# Substitutions in a nanobody against 5-hydroxyisourate hydrolase

The target is bacterial 5-hydroxyisourate hydrolase: MSEQTAARLTTHVLDTSLGRPASGIAVTLWRLGHGGGREKVAEAVTNADGRCDAPLMAGETFAVGEYELVFAAGTYFDATGRDLPEPKFLSDVVIRFGIADKTHYHVPLLISPFGYSTYRGS

The starting nanobody, numbered sequentially along its chain, is: EVQLVESGGRLVRTGGSLRLSCAASGSTSNVFLMGWFRQAPGKEREVVALILLPIGTTQHADFVKGRFTISRDNAKNTVYLQMNSLKPEDTAVYYCAAYIDITQLPYWGQGTQVTVSS

Modelled complex:
Amino acid sequence: MSEQTAARLTTHVLDTSLGRPASGIAVTLWRLGHGGGREKVAEAVTNADGRCDAPLMAGETFAVGEYELVFAAGTYFDATGRDLPEPKFLSDVVIRFGIADKTHYHVPLLISPFGYSTYRGS
Amino acid sequence: EVQLVESGGRLVRTGGSLRLSCAASGSTSNVFLMGWFRQAPGKEREVVALILLPIGTTQHADFVKGRFTISRDNAKNTVYLQMNSLKPEDTAVYYCAAYIDITQLPYWGQGTQVTVSS
Repeated sequence: MSEQTAARLTTHVLDTSLGRPASGIAVTLWRLGHGGGREKVAEAVTNADGRCDAPLMAGETFAVGEYELVFAAGTYFDATGRDLPEPKFLSDVVIRFGIADKTHYHVPLLISPFGYSTYRGS
Repeated sequence: EVQLVESGGRLVRTGGSLRLSCAASGSTSNVFLMGWFRQAPGKEREVVALILLPIGTTQHADFVKGRFTISRDNAKNTVYLQMNSLKPEDTAVYYCAAYIDITQLPYWGQGTQVTVSS
């Protein structure tokens, strides 16, 4: 299948406070435009493995540019029965990143109630 | 398959220091995250510290921040936990964990006992 040979955007979410995949997190991908606007490119909810069922961007829709991934971590924390202050320290987690060429970009999120990490994976 | 062997747990006095080691062997090329958890009697296992192997970023639980430091040996598949200013409440079995894929449970070591006396 040609979409698996090159350009696609994927993510995973791990709850590092529990050491488990974070299922049920809403993820939105935005492409940033000139002049400060943004265009929604994709929406997904992480599955039981903490992944999206399909790449967030692939094939003809894959484009070089600047992007934001927005993760709705706060609603996920609520679903896990945590006793957290309101407002939460983390509710939406936003990762701004660039795509410079048409290859596989993997942008995982390691999330805890009071901290997160991301990196470019493979 | 990844195998993890912890070492370094022992009895130490309050205020003392201890260094734990975890050597990973087997199919380790795909390990992206390693770290330490602990479990005291009657309590749930909890994250102590994690290191993201591709870039070396670390995360420490708030209850050990400033006292414990996770590190790694890039020439070997070994991570360390330097434990300073130990308190009796740090008494627990410390487990090493290694993640190959977010969708899989981590691999666990057998644990090493740390006991901090007053």

All structures and outcomes here come from comparing computer predictions, and none is measured.

## Trial 1: Y99T

Should I expect Y99T, in the binder's CDR3, to leave binding intact or change it?

Result: Expect a change, much for the worse. In the starting design, Y99 rests against target L14 and hydrogen-bonds to the backbone of target G19. Threonine is probably too short to do both, though the variant cannot be placed reliably on the target. The starting design remains the parent, the best design so far and the basis of the next trial.

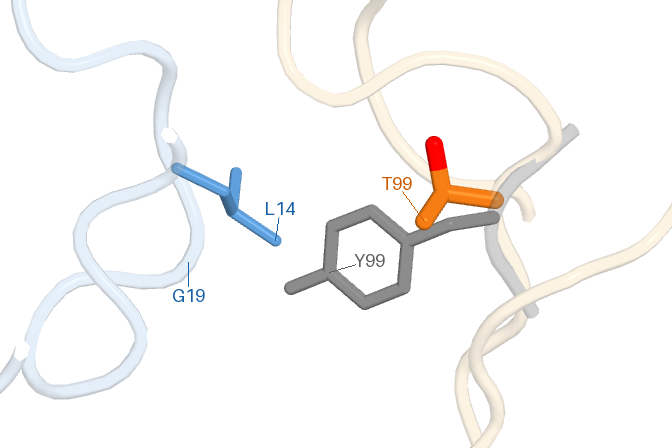
Y99T laid onto the parent's pose, with the old side chain gray, the new one orange and target L14 and G19 blue. The close-ups each come from a single predicted structure, whose polar contacts are dashed; the text counts only contacts that most of the models share.

## Trial 2: Y99V

True or false: with Y99V, the nanobody is no longer predicted to bind as well as the parent.

Result: True; predicted binding is far weaker, and the model settles on no clear arrangement. Valine is hydrophobic enough to suit target L14, but it lacks tyrosine's reach and has no side-chain group to bond with target G19.

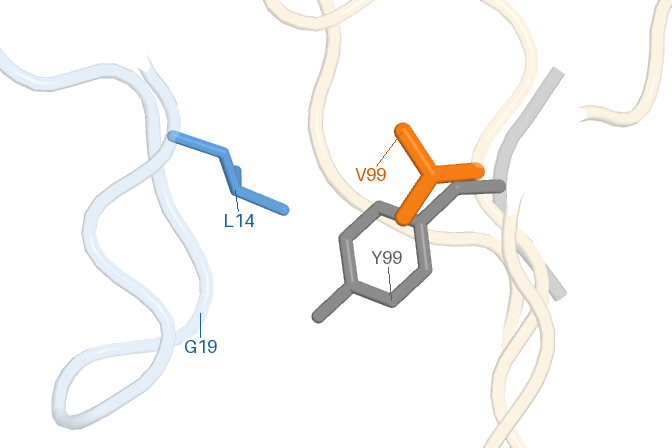
Y99V beside target L14 and G19.

## Trial 3: L52I and D101G

Is a variant carrying both L52I and D101G expected to bind less well than the parent?

Result: Yes, much weaker binding is predicted. In the parent, CDR2 residue L52 lies against target L110 and Y119, while CDR3 residue D101 has no lasting contact. The variant's position is uncertain. Isoleucine's branching may spoil the fit, or glycine may loosen the loop, but this trial cannot separate the two.

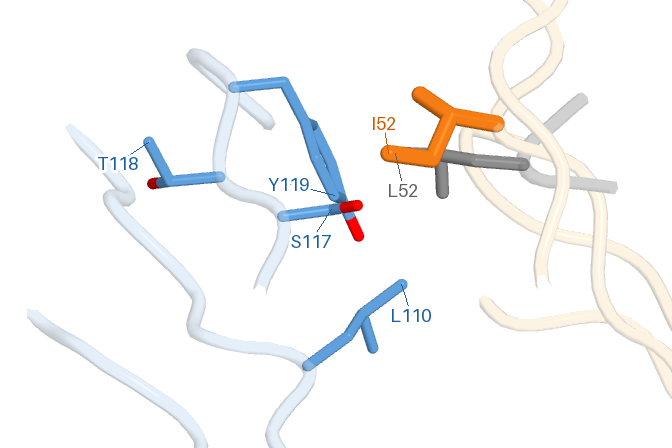
L52I with target L110, S117, T118 and Y119.

## Trial 4: I102N

If I102N goes into the binder's CDR3, is the modelled complex more or less stable?

Result: Far less stable in the prediction. In this parent, I102 covers target H12 and L14. No dependable structure emerges for the variant, but polar asparagine is probably a poor replacement while this position supplies nonpolar contact to that patch.

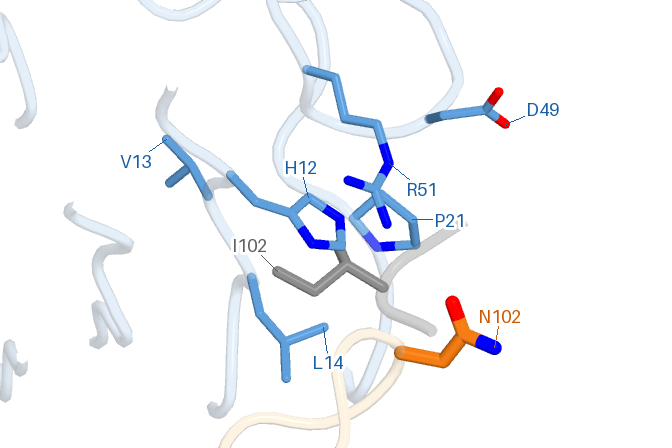
I102N among target H12, V13, L14, P21, D49 and R51.

## Trial 5: Q59W

How is predicted binding affected by Q59W?

Result: Negatively, and by a wide margin. The binder's Q59, in CDR2, hydrogen-bonds to target T16 and S112. An amide suits these small hydroxyl-bearing residues, and bulky tryptophan probably cannot reproduce its bonds. Where the variant would sit is unresolved.

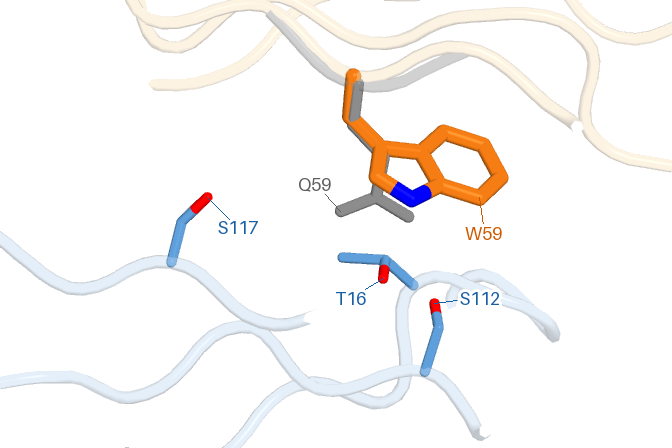
Q59W laid onto the parent's pose, near target T16, S112 and S117.

## Trial 6: L52F

Should I expect L52F to preserve binding or alter it?

Result: Expect it to alter binding for the worse. Phenylalanine keeps this CDR2 position hydrophobic, yet the variant has no reliable placement. The surface formed by target L110 and Y119 may suit leucine's shape better than a larger, flat ring.

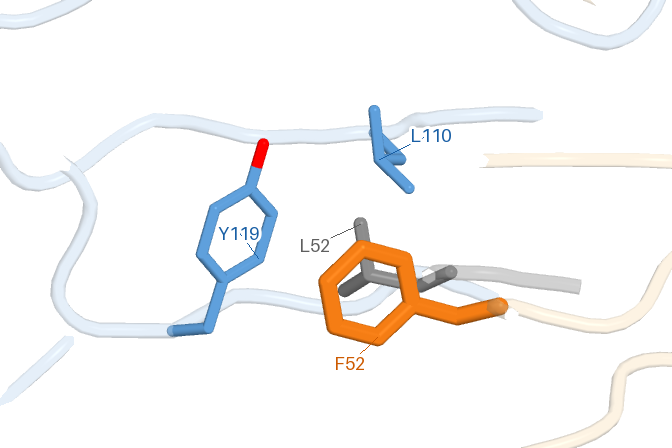
L52F next to target L110 and Y119.

## Trial 7: F32W

True or false: with F32W, the nanobody's computed binding falls below the parent's.

Result: True, it is computed to bind less well. The binder's F32, in CDR1, leans on target Y119. Tryptophan is also aromatic, but may be too large for a spot shared with binder L52 and P54. The variant's structure is too uncertain to confirm this.

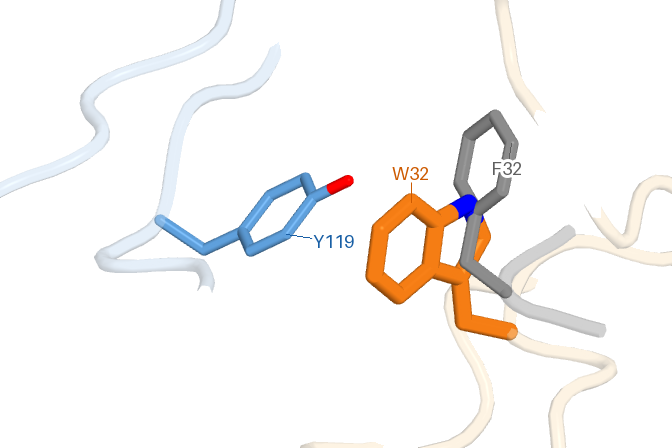
F32W beside target Y119.

## Trial 8: D101Y

Would one expect the D101Y variant to bind less well than the parent?

Result: Yes, weaker binding is predicted. The binder's D101 has no persistent contact to lose, and the tyrosine variant cannot be positioned with confidence, so the contacts do not explain the decline.

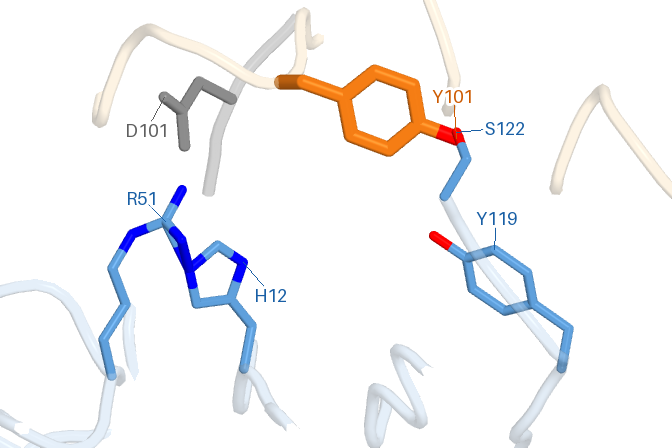
D101Y laid onto the parent's pose, with target H12, R51, Y119 and S122.

## Trial 9: P54I

If P54I goes into the binder's CDR2, does the predicted complex gain or lose stability?

Result: It is predicted to lose stability. P54 sits against target Y119, and its ring restricts the binder's backbone. Isoleucine may give up a useful loop shape, although the model offers no trustworthy view of its contacts.

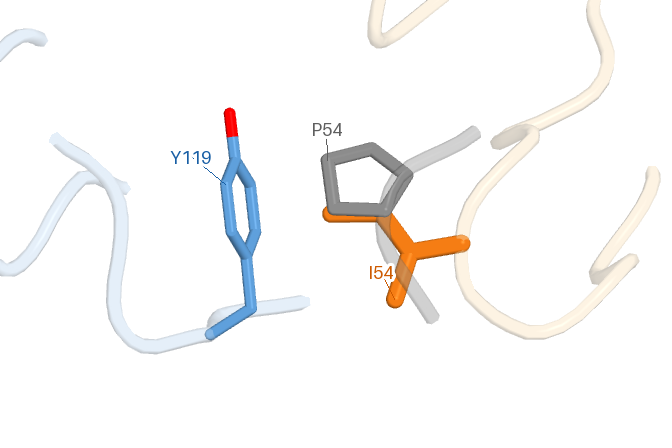
P54I near target Y119.

## Trial 10: D101E

How does D101E affect predicted binding?

Result: Positively. Where aspartate has no steady partner, the binder's E101 hydrogen-bonds to target H106 and Y119 and makes a backbone hydrogen bond to target R51. The extra methylene plausibly brings the carboxylate within reach. Nearby, binder I102 gains a backbone bond to R51 and leaves target H12, against which binder Q104 now rests. D101E is carried forward in the new parent.

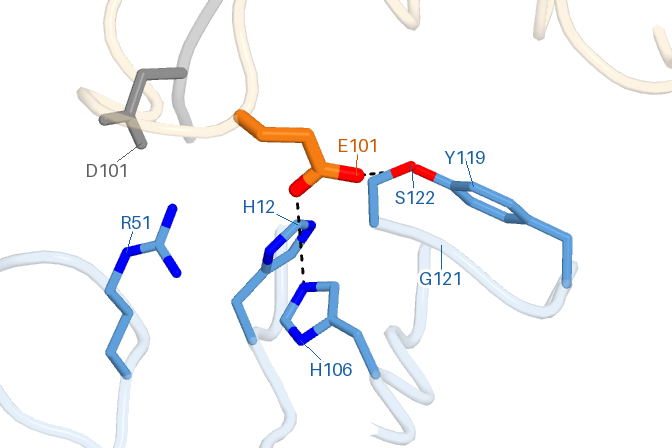
D101E among target H12, R51, H106, Y119, G121 and S122.

## Trial 11: Q104L

Should I expect Q104L, in CDR3, to leave binding as it is or change it?

Result: Expect a change, greatly for the better. The binder's Q104 touches and hydrogen-bonds to target H12. Leucine gives up that bond but nestles against target H12, L14 and P21. Burying this largely nonpolar patch appears to be worth more than the polar contact. Q104L joins D101E in the parent.

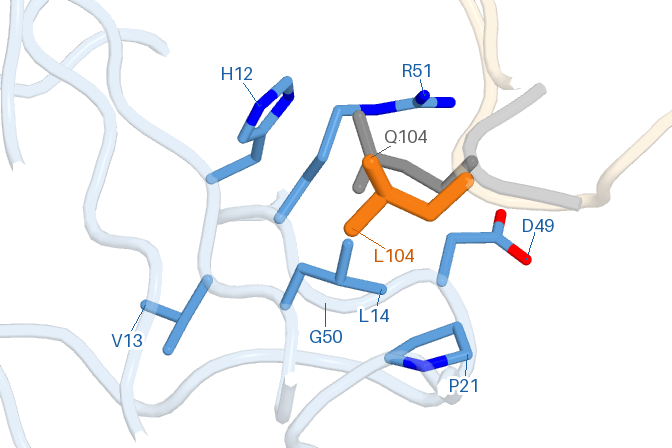
Q104L with target H12, V13, L14, P21, D49, G50 and R51.

## Trial 12: I102D

True or false: with I102D, the nanobody is no longer expected to match the parent's binding.

Result: False; it is expected to bind about as well. Either residue makes the backbone hydrogen bond to target R51, and binder L104 adds a contact with target V13. The contrast with I102N may reflect the different parent: with L104 covering target H12 and L14, the side chain at 102 seems to matter less. The parent keeps I102.

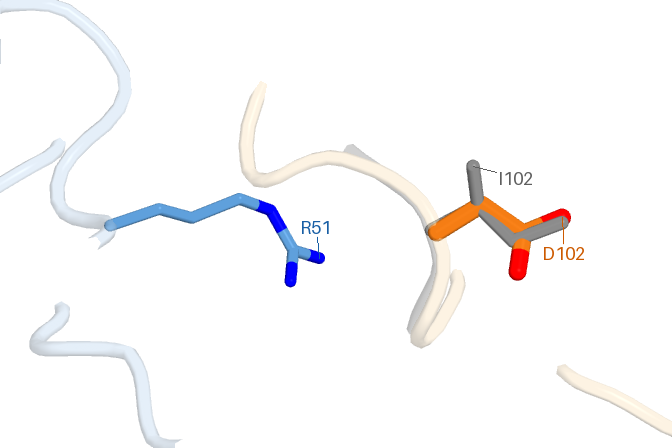
I102D beside target R51.

## Trial 13: Y99W

Would the Y99W variant be expected to bind less well than the parent?

Result: Yes, far weaker binding is predicted. Like tyrosine, tryptophan contacts target L14 and G19 and bonds to the G19 backbone. However, binder V47 loses touch with target L18, and binder Q59 loses its bond to target S112. The larger ring may keep its own contacts at the cost of displacing other parts of the interface.

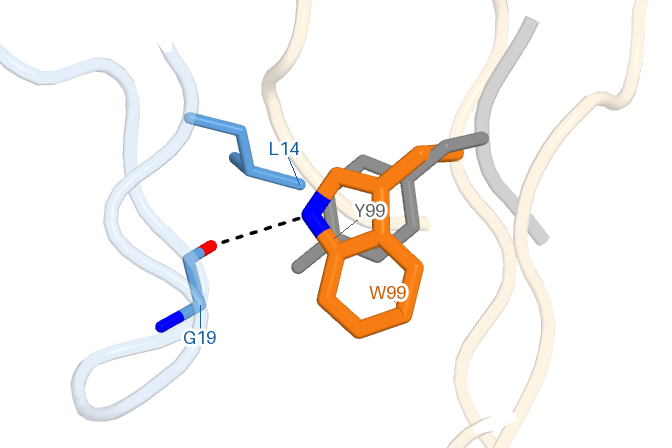
Y99W next to target L14 and G19.

## Trial 14: Q59W and Y99F

If Q59W and Y99F go into the binder together, is the computed complex more or less stable?

Result: It is computed to be much less stable, with no well-defined arrangement. Phenylalanine lacks the hydroxyl that Y99 offers target G19, and tryptophan removes the amide that Q59 offers target T16 and S112. Q59W alone is already very damaging in the starting design, so the cost of Y99F is unknown.

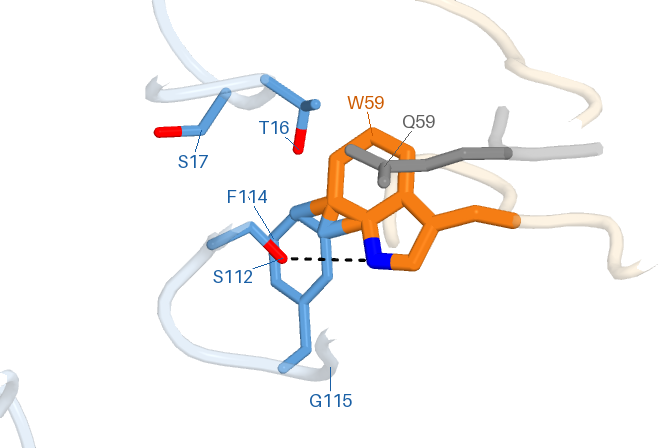
Q59W with target T16, S17, S112, F114 and G115.

## Trial 15: Y99R

How is modelled binding affected by Y99R?

Result: Very negatively. Arginine is long and can donate hydrogen bonds, but its flexible, charged side chain probably cannot replace an aromatic ring against target L14 and G19. Its own contacts cannot be established.

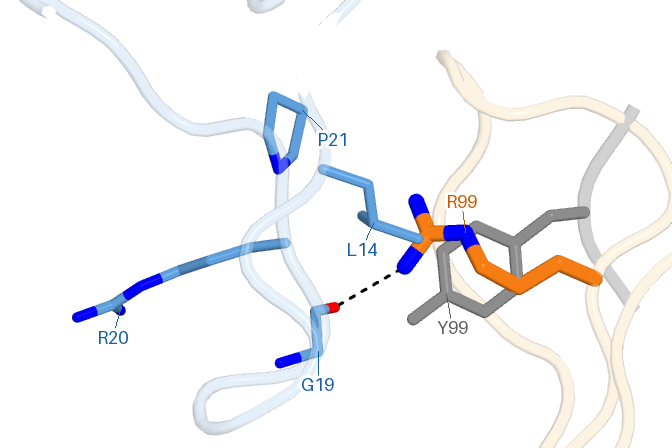
Y99R near target L14, G19, R20 and P21.

## Trial 16: L33A

Should I expect binding to stay intact or change with L33A, in CDR1?

Result: Expect a large change for the worse. The binder's L33 only grazes target L14 and L110, and alanine makes no consistent contact. Binder F32 picks up those target residues and binder L104 reaches target V13, while binder L52 loses target Y119. This rearrangement suggests that L33 holds neighbouring side chains in place.

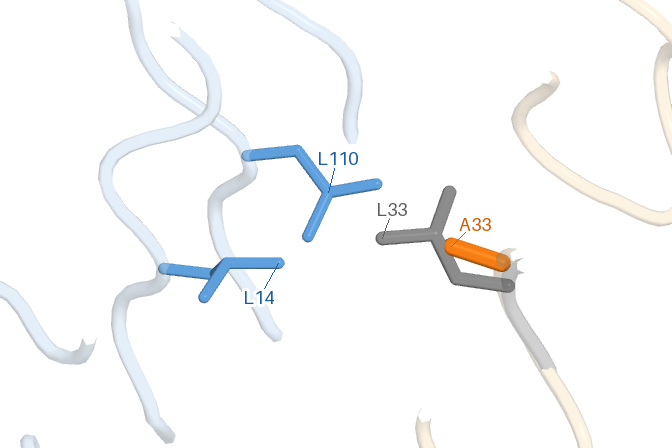
L33A beside target L14 and L110.

## Trial 17: I100T and L105Y

True or false: with I100T and L105Y, the nanobody is predicted to bind less well than the parent.

Result: False; it is predicted to bind better. Neither CDR3 position steadily touches the target in the parent. Now Y105 lies against target P21 and D49 and hydrogen-bonds to the backbone of target A48, while T100 just brushes target R51. Binder T103 also gains a hydrogen bond to D49, and binder L104 a backbone one. The contacts point toward tyrosine's ring and hydroxyl, but neither substitution is tested alone. Both are carried forward.

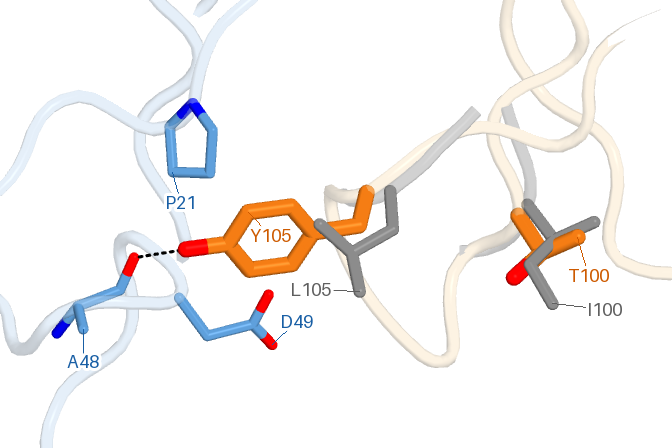
L105Y and I100T with target P21, A48 and D49.

## Trial 18: E101W

Is the E101W variant expected to bind the target less well than the parent?

Result: Yes, its predicted binding is much weaker. Tryptophan keeps the backbone bond to target R51 and spreads across target H12, H106, P108, Y119, G121 and S122, but glutamate's hydrogen bonds to H106 and Y119 disappear. Together with D101Y, this suggests that aromatic bulk cannot replace a well-placed carboxylate here. The parent keeps E101.

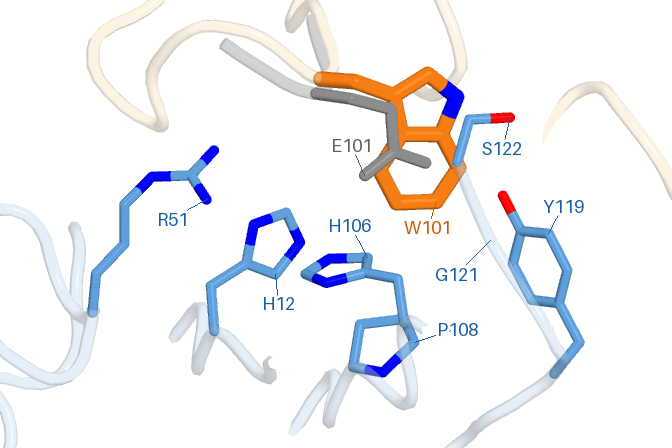
E101W among target H12, R51, H106, P108, Y119, G121 and S122.

## What the target wants from a binder

The best design overall carries I100T, D101E, Q104L and L105Y. It has a confidently modelled interface and is predicted to bind far better than the starting design.

Its sequence is: EVQLVESGGRLVRTGGSLRLSCAASGSTSNVFLMGWFRQAPGKEREVVALILLPIGTTQHADFVKGRFTISRDNAKNTVYLQMNSLKPEDTAVYYCAAYTEITLYPYWGQGTQVTVSS

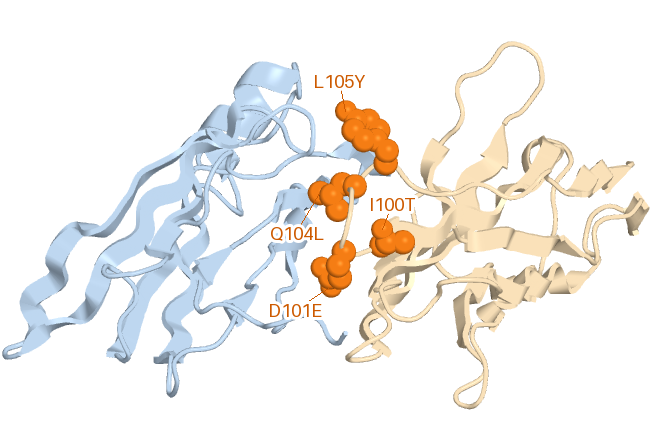
The whole final complex, with the target pale blue, the binder pale orange and side chains that differ from the start as orange spheres.

The predictions favor an interface carried largely by CDR3. They prefer tyrosine at binder position 99, against target L14 and G19, and glutamate at 101, long enough to bond with target H106 and Y119. Leucine at 104 suits the patch formed by target H12, L14 and P21. Tyrosine at 105, tested only alongside T100, extends the interface to target A48 and D49. With E101 and L104 present, position 102 contributes a backbone bond and tolerates aspartate.

Outside CDR3, the predictions favor keeping the binder's nonpolar F32, L52 and P54 around target Y119, the amide of Q59 beside target T16 and S112, and L33 as a likely support. Framework contacts, including a salt bridge from binder E44 to target R20, are modelled but untested by substitution.

The predictions disfavor short, charged or oversized replacements for binder Y99, larger side chains at 32, 52, 54 and 59, aromatic rings at 101, and trimming L33. They also disfavor asparagine at 102 while that position covers target H12 and L14. On this surface, side chains of fitting length and chemistry fare better than those that simply touch more of the target.